Biochemist: How does a nanobody grip a beta-sheet surface that mixes aromatic rings with hydroxyls and acids? The target is an ACT domain-containing protein from an Acidobacteriota bacterium.

Target: MPKTTQLTVSCENCPGTLARIAGILGKAKVNVLAFNASSAGAMGYIQFVVDNVKKAKKALTSEGISCYEELVLHVTLPNVPGALARFARKLAAKDINIGAGYQTTAKGSGRASVVLAVSHLDSAARTR

Starting nanobody: QVQLQESGGGLVQPGGSLRLSCAASGFTFIIIEDSWVRQAPGEGREWVSVINLNDGKTYYVDSVKGRFTIARDNVKNTLYLLMDSLKSDDTAVYYCAKFVPISYGRFSGYWGQGTQVTVSS

Predicted starting complex, target first:
């Protein structure tokens, strides 16, 4: 249940790159639910979860931007201090390693949305 | 341990042709995206051409459409850029760039050292 598709695109590490990618998705009416942008030197990449994977891929590939798909953990946690730590300790107890993680939270929301790319995704998905 | 080596650059007259190559070593697996990127002196980097290895689709910047062709030899794991009808504006250092998955949620981008293309009479 808490598995979702993460898309990853490579990009130039320069001003305006996130705006270009997000603009392509917005023009195609695709909502970005969560993202992370990373860089090393002149190359970078953006990882994100969207509300419509098929439309996102179509929009990006029509602009010459290829996507990599990966199944990730997408969970909702209580939006309170300590909730992430408690969940992360449960994953650690199962010897589950995290390769990438990002969270989205709105002020006043009782819930936080967390995306985790992990070893042993099936085991991670069963973690409460 | 991944190594990328471009070759095939040089001095050529306007209207001439070159074939660039990018040999890769240390790859055991999947390349998501294979690219040629150029940088002229004092300018930013420009993605010239891209091939998506999942579906084979190619992309070209407008200034080279109809003149340049990107291709791969999957047996030799070698990326090519066939450049025809070269113009002085094509003068640049040309790099190959590869985007690859390395583990769950982790990715790497690899660049070669570049090969100089100079178009002048």
């Amino acid at each position: 249940m808490p598995k979702t598709t993460q898309l990853t695109v490579s990009c130039e590490n320069c001003p305006g790159t996130l705006a270009r990618i997000a603009g392509i998705l917005g023009k195609a009416k695709v909502n970005v639910l969560a993202f992370n942008a990373s860089s090393a030197g002149a190359m970078g990449y953006i990882q994100f979860v969207v509300d419509n994977v098929k439309k996102a891929k179509k929009a990006l590939t029509s602009e010459g931007i290829s996507c990599y798909e990966e199944l990730v953990l997408h969970v909702t946690l209580p939006n309170v201090p300590g909730a992430l730590a408690r969940f992360a300790r449960k994953l650690a107890a199962k010897d589950i390693n995290i390769g990438a993680g990002y969270q989205t939270t709105a002020k006043g929301s009782g819930r936080a949305s967390v995306v985790l790319a992990v070893s042993h995704l099936d085991s991670a998905a069963r973690t409460r | 341990q991944v190594q990328l080596q471009e070759s095939g650059g040089g001095l050529v007259q306007p209207g001439g042709s070159l074939r660039l190559s990018c040999a890769a070593s240390g790859f055991t697996f999947i390349i998501i995206e294979d690219s040629w990127v150029r940088q002229a002196p004092g300018e930013g980097r420009e993605w010239v051409s891209v091939i998506n290895l999942n579906d084979g689709k190619t992309y070209y910047v407008d200034s080279v459409k109809g003149r340049f062709t990107i291709a791969r030899d999957n047996v030799k794991n070698t990326l090519y850029l066939l450049m025809d009808s070269l113009k002085s504006d094509d003068t640049a250092v040309y790099y190959c760039a590869k985007f690859v998955p390395i583990s769950y949620g982790r990715f790497s981008g690899y660049w070669g050292q570049g090969t100089q293309v100079t178009v002048s009479s």

Structural biologist: It must cover nonpolar surface without stranding polar groups. All structures and binding changes here are computed, not measured. Numbering runs sequentially along each chain, without an antibody scheme.

Biochemist: What do the nanobody edits F99N and Y104F do in CDR3?

Structural biologist: F99 rests against target T8, S10, M43 and Y45, while Y104 hydrogen-bonds to target N97. Predicted binding is far weaker, with no reliable pose. Losing either the ring at 99 or the hydroxyl at 104 could be responsible.

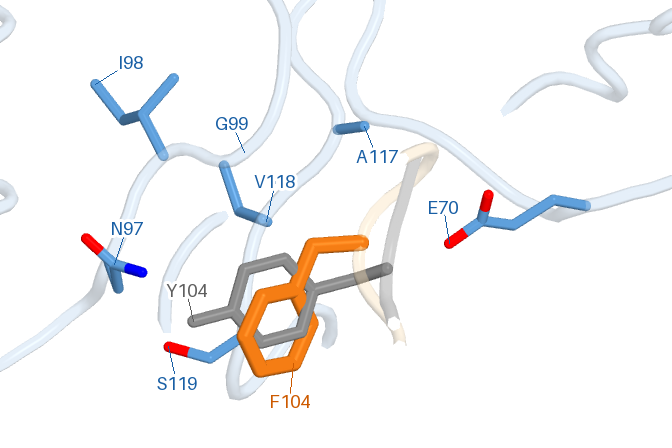
Y104F near target N97, G99, V118 and S119, with the old side chain gray, the new orange and target residues blue. The close-ups each come from a single predicted structure, whose polar contacts are dashed; some don't hold up in repeat predictions, and the text doesn't count them.

Biochemist: And G109F, where CDR3 only grazes target M43?

Structural biologist: This candidate outperforms the start in silico and becomes the parent sequence. The ring meets target S10, M43 and G44, probably covering surface that glycine leaves exposed.

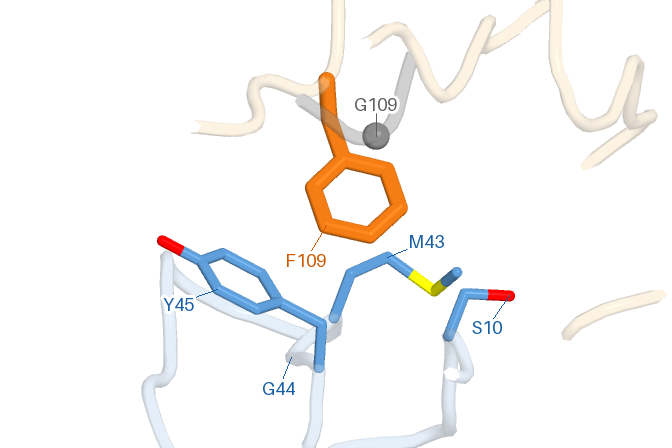
G109F beside target S10, M43 and G44.

Biochemist: What about N52D, P101L, Y104V and G105N together?

Structural biologist: N52 in CDR2 hydrogen-bonds to target S66, P101 touches target Y68, and Y104 lies along target A117 to S119. The G105 backbone hydrogen-bonds to target Q47 and E70. The combination is predicted to diminish binding sharply. No dependable pose emerges, and no single edit can be blamed.

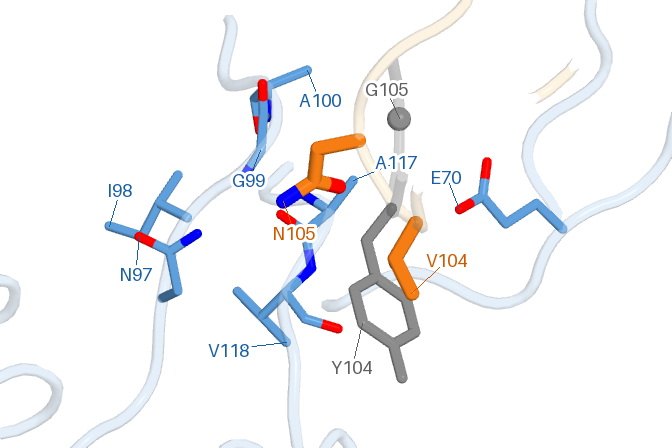
Y104V and G105N, overlaid on the earlier pose, near target E70, A117 and V118.

Biochemist: N54 in CDR2 has no steady partner. Does N54E matter?

Structural biologist: Predicted binding is essentially unchanged, so the edit is not kept. The glutamate merely brushes target C67.

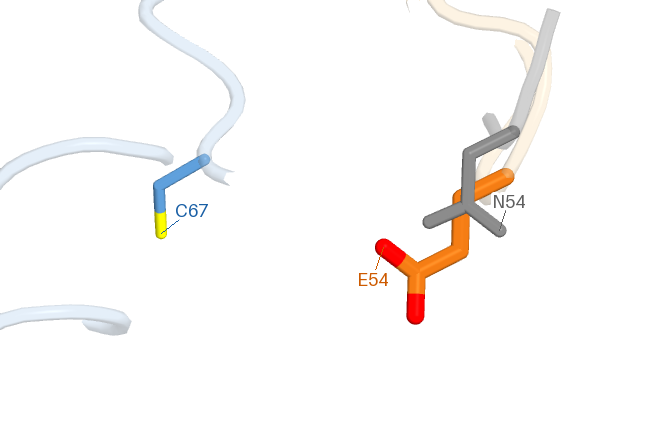
N54E near target C67.

Biochemist: F107 in CDR3 sits against target T8, Y45 and Y68. How does F107R fare?

Structural biologist: It underperforms badly in silico, with no convincing placement. A flexible, charged chain is probably a poor substitute for a ring against those tyrosines.

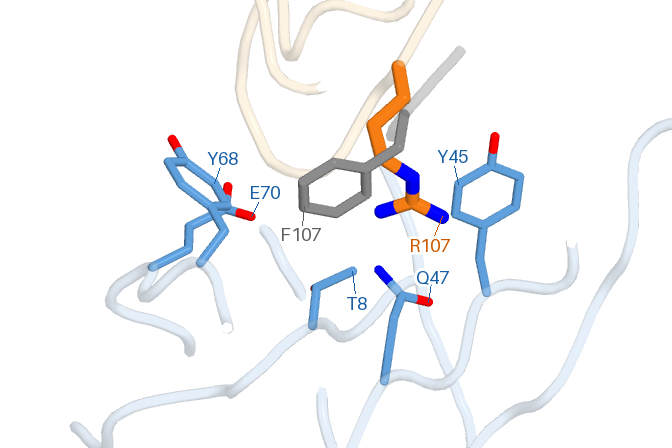
F107R among target T8, Y45 and Y68.

Biochemist: And P101A with G105R, at the contacts with target Y68, Q47 and E70?

Structural biologist: Predicted binding is much weaker and the pose uncertain. A side chain at 105 may obstruct the backbone's close approach, though P101A could also contribute.

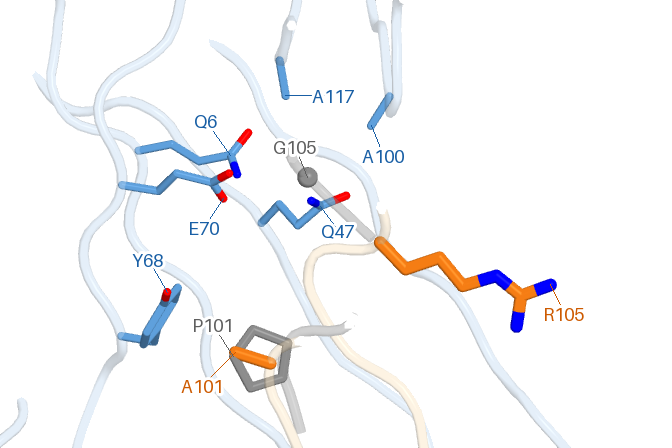
G105R and P101A, overlaid on the earlier pose, near target Q47, Y68 and E70.

Biochemist: What if F107N puts a neutral amide against target T8, Y45 and Y68?

Structural biologist: Modelled binding falls steeply, leaving no trustworthy pose. That suggests losing the ring is costly even without added charge.

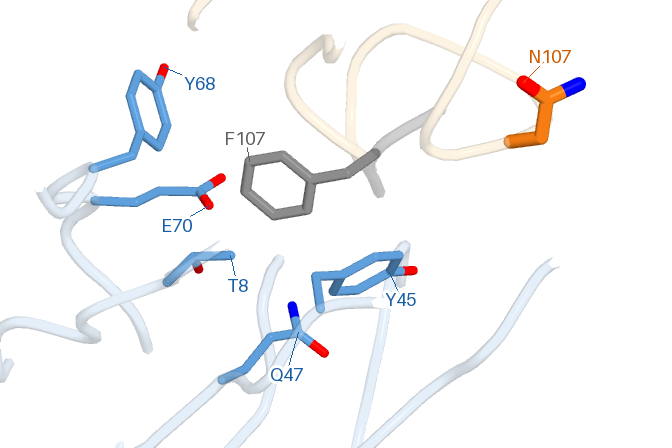
F107N, overlaid on the earlier pose, near target T8, Y45 and Y68.

Biochemist: How about E33N, Y104R, F107W and F109Y?

Structural biologist: E33 in CDR1 hydrogen-bonds to target S10, and the three rings cover patches around target V118, Y45 and M43, respectively. The candidate greatly underperforms in silico. Without a credible pose, the cause stays unresolved.

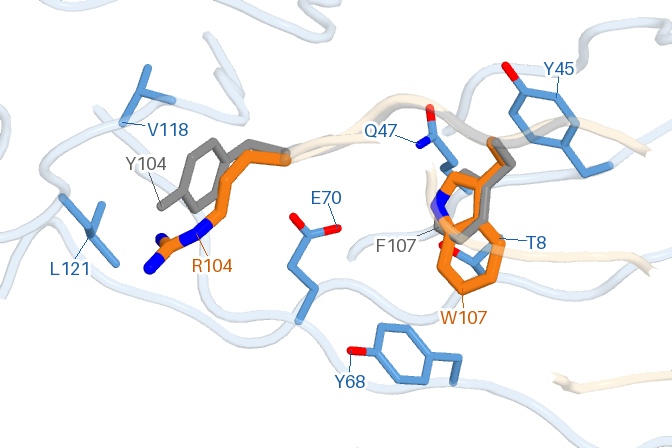
Y104R and F107W near target Y45, Y68 and V118.

Biochemist: What does N52L do, given the asparagine's hydrogen bond to target S66?

Structural biologist: It is predicted to diminish binding. Leucine still touches S66 but cannot hydrogen-bond through its side chain, and a new contact between binder Y59 and target G64 apparently fails to compensate.

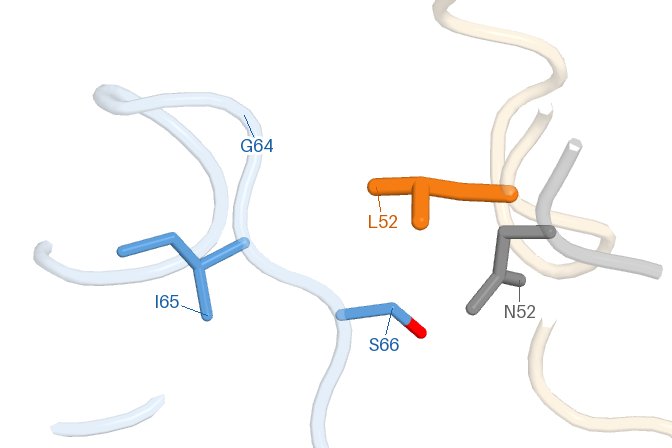
N52L beside target G64, I65 and S66.

Biochemist: And I30L, K57N, Y104P and F107Y together?

Structural biologist: I30 in CDR1 has no steady partner, and K57 in CDR2 skims target T61. Y104 lies around target V118, and F107 against target T8, Y45 and Y68. Predicted binding is stronger, and all four edits enter the parent sequence. Y107 keeps the ring contacts, reaches target Q47 and hydrogen-bonds to target T8 and E70. P104 touches target V118, while L30 and N57 make only glancing contacts. Binder N52 and R106 lose hydrogen bonds to target S66 and G99. The new hydroxyl plausibly helps, but its effect is not isolated.

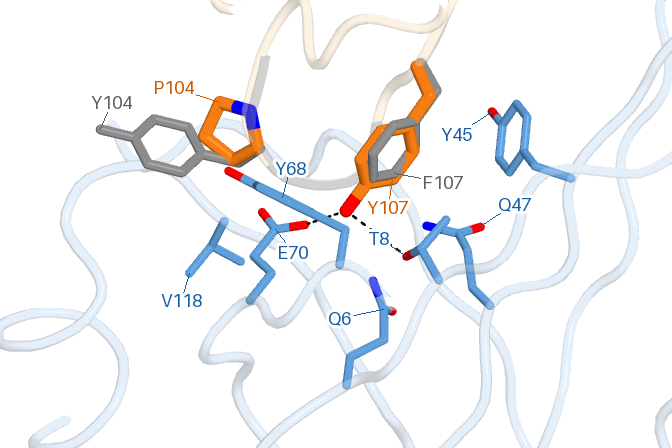
F107Y and Y104P near target T8, Y45, E70 and V118.

Biochemist: What happens when N54E accompanies P101R?

Structural biologist: N54 still lacks a partner, and P101 leans on target Y68. The pair is predicted to boost binding and is carried forward. R101 hydrogen-bonds to Y68 and forms a salt bridge with target E70, while E54 settles against Y68. Binder N52 regains its bond to target S66 and adds one to the target's C67 backbone, although binder D55 loses its bond to S66. Charge pairing is an attractive explanation, but N54E was neutral in a different background and may contribute here.

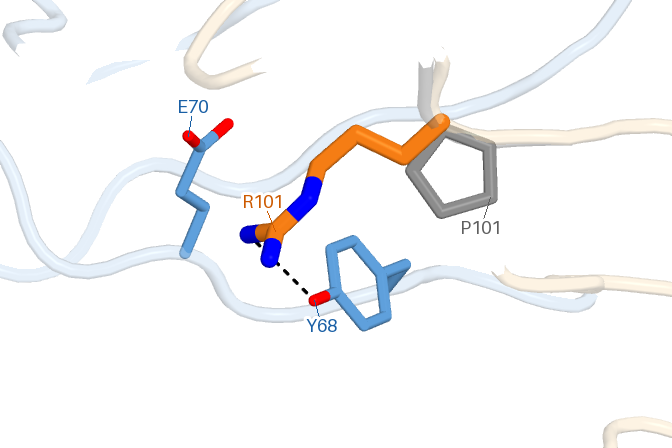
P101R beside target Y68 and E70.

Biochemist: And I102L, at a CDR3 position without steady target contact?

Structural biologist: It roughly matches the parent sequence in silico and is not kept. Leucine finds no lasting partner either.

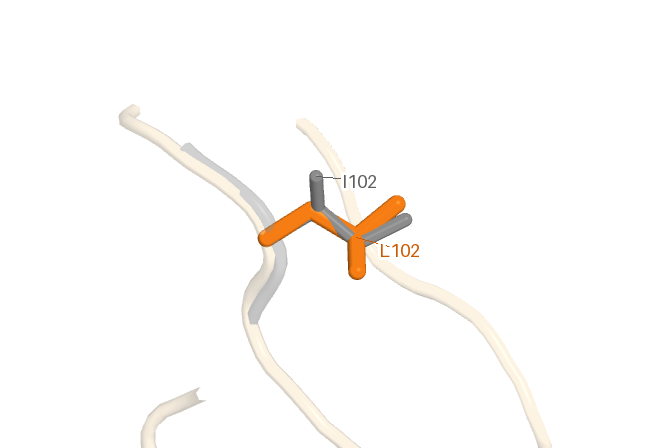
I102L, with no target residue close enough to draw.

Biochemist: What of N52R with Y107H? N52 bonds to target S66 and C67, and Y107 to target T8 and E70.

Structural biologist: Predicted binding is far weaker. R52 touches S66, and H107 touches target T8 and Y45, but those hydrogen bonds vanish, as does the ring's contact with target Y68. Arginine may be too long and histidine too short.

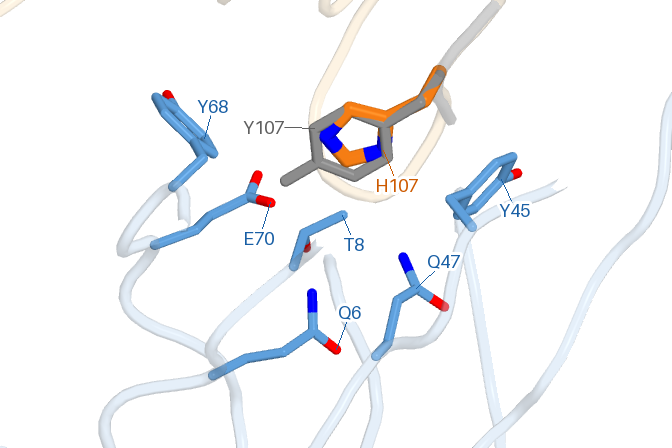
Y107H among target T8, Y45, Y68 and E70.

Biochemist: R101 and Y107 both engage target Y68 and E70. Suppose they swap, as R101Y and Y107R?

Structural biologist: The swap underperforms heavily in silico. R107 forms a salt bridge with E70 but loses target T8 and Y68, and Y101 scarcely reaches E70. Placement seems to matter more than simply supplying a charge.

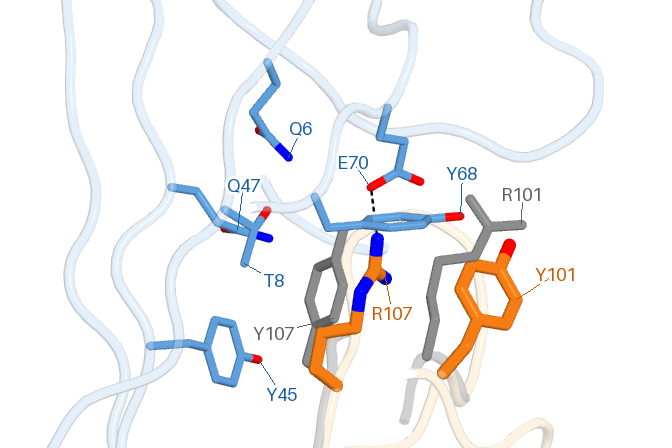
Y107R and R101Y near target Y45, Y68 and E70.

Biochemist: And L30Y, N52H, G105N and F109N?

Structural biologist: L30 grazes target Y68, N52 bonds to target S66 and C67, G105 bonds to target Q47 and E70, and F109 covers target S10 and M43. Computed binding drops sharply, with no settled pose. Every candidate replacing G105 fares this way, which hints at a need for glycine, though other edits always accompany it.

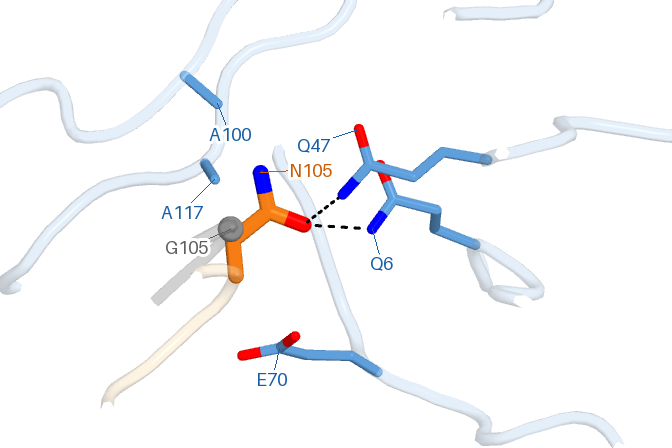
G105N near target Q6, Q47 and E70.

Biochemist: How do I32V, E54F, Y107L and F109Y fare?

Structural biologist: I32 in CDR1, E54 and Y107 all contact target Y68, and F109 meets target S10 and M43. These edits are predicted to diminish binding greatly. V32 and F54 retain Y68, and Y109 adds a hydrogen bond to S10. L107, however, loses Y68 and the bonds to target T8 and E70, making it a likely culprit.

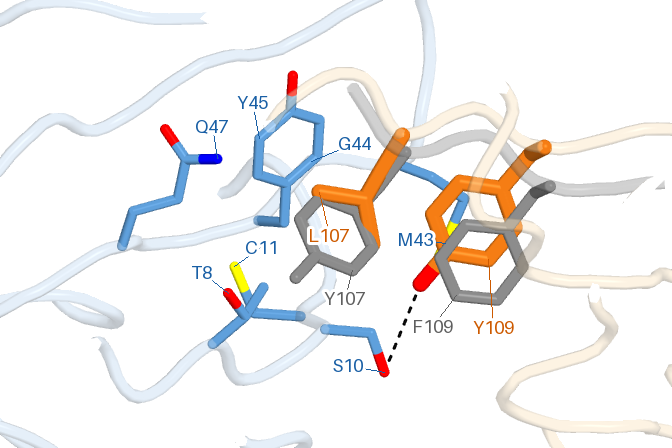
Y107L and F109Y near target T8, S10, M43 and Y45.

Biochemist: What about Y107T alone, changing the contact with target T8, Y45, Y68 and E70?

Structural biologist: Predicted binding is much weaker. Threonine only brushes Y45, so a hydroxyl apparently needs the ring to carry it to its partners.

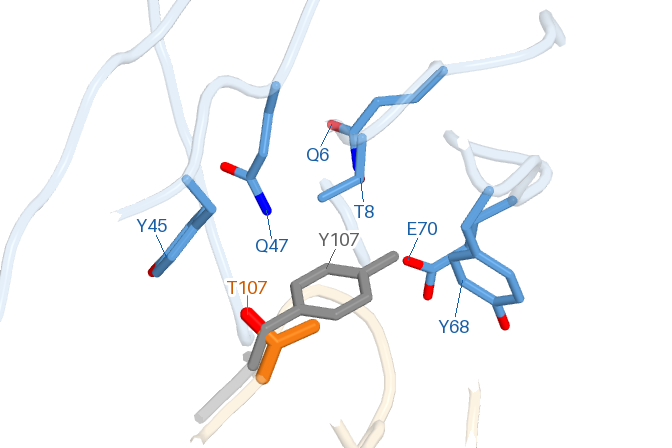
Y107T among target T8, Y45, Y68 and E70.

Biochemist: And R101G with F109Y, where arginine holds target Y68 and E70 and phenylalanine covers target S10 and M43?

Structural biologist: This candidate underperforms by a wide margin in silico. G101 makes no steady contact, while Y109 keeps M43 and hydrogen-bonds to the target's G44 backbone. The lost salt bridge probably matters, although F109Y is never tested alone.

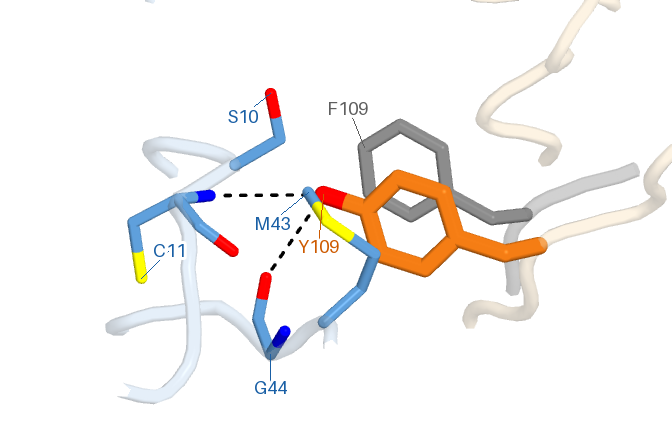
F109Y beside target S10, M43 and G44.

Biochemist: Which design comes out best overall?

Structural biologist: The one carrying I30L, N54E, K57N, P101R, Y104P, F107Y and G109F. Its predicted binding is far stronger than the start's, and its interface is modelled with confidence.

Final nanobody: QVQLQESGGGLVQPGGSLRLSCAASGFTFLIIEDSWVRQAPGEGREWVSVINLEDGNTYYVDSVKGRFTIARDNVKNTLYLLMDSLKSDDTAVYYCAKFVRISPGRYSFYWGQGTQVTVSS

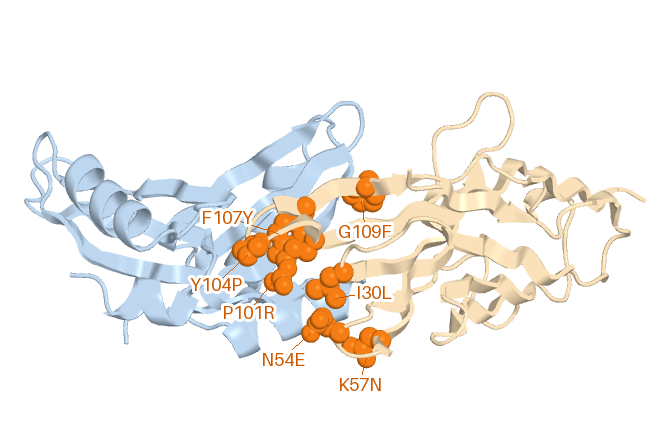
The final complex, with the target pale blue, the binder pale orange and side chains that differ from the start as orange spheres.

Biochemist: So what does this target want from a binder?

Structural biologist: The predictions favor a CDR3 that lays rings across the sheet: F99 over target T8, S10 and Y45, F109 against target M43, and Y107 against target Y45 and Y68, its hydroxyl reaching T8 and E70. They also favor arginine at 101 to pair with target E70, and probably glycine at 105 for close backbone hydrogen bonds.

Around that core, binder E33 and N52 supply polar partners for target S10 and S66, I32 and E54 flank target Y68, and Y59 covers the target's G64 to S66 loop. Framework W47 and W111 both meet target M43, while binder position 102 tolerates a conservative edit.

The predictions argue against small, aliphatic or charged replacements at 107 and leucine at 52. Less certainly, they disfavor adding a side chain at 105 or removing the ring at 99 or the arginine at 101.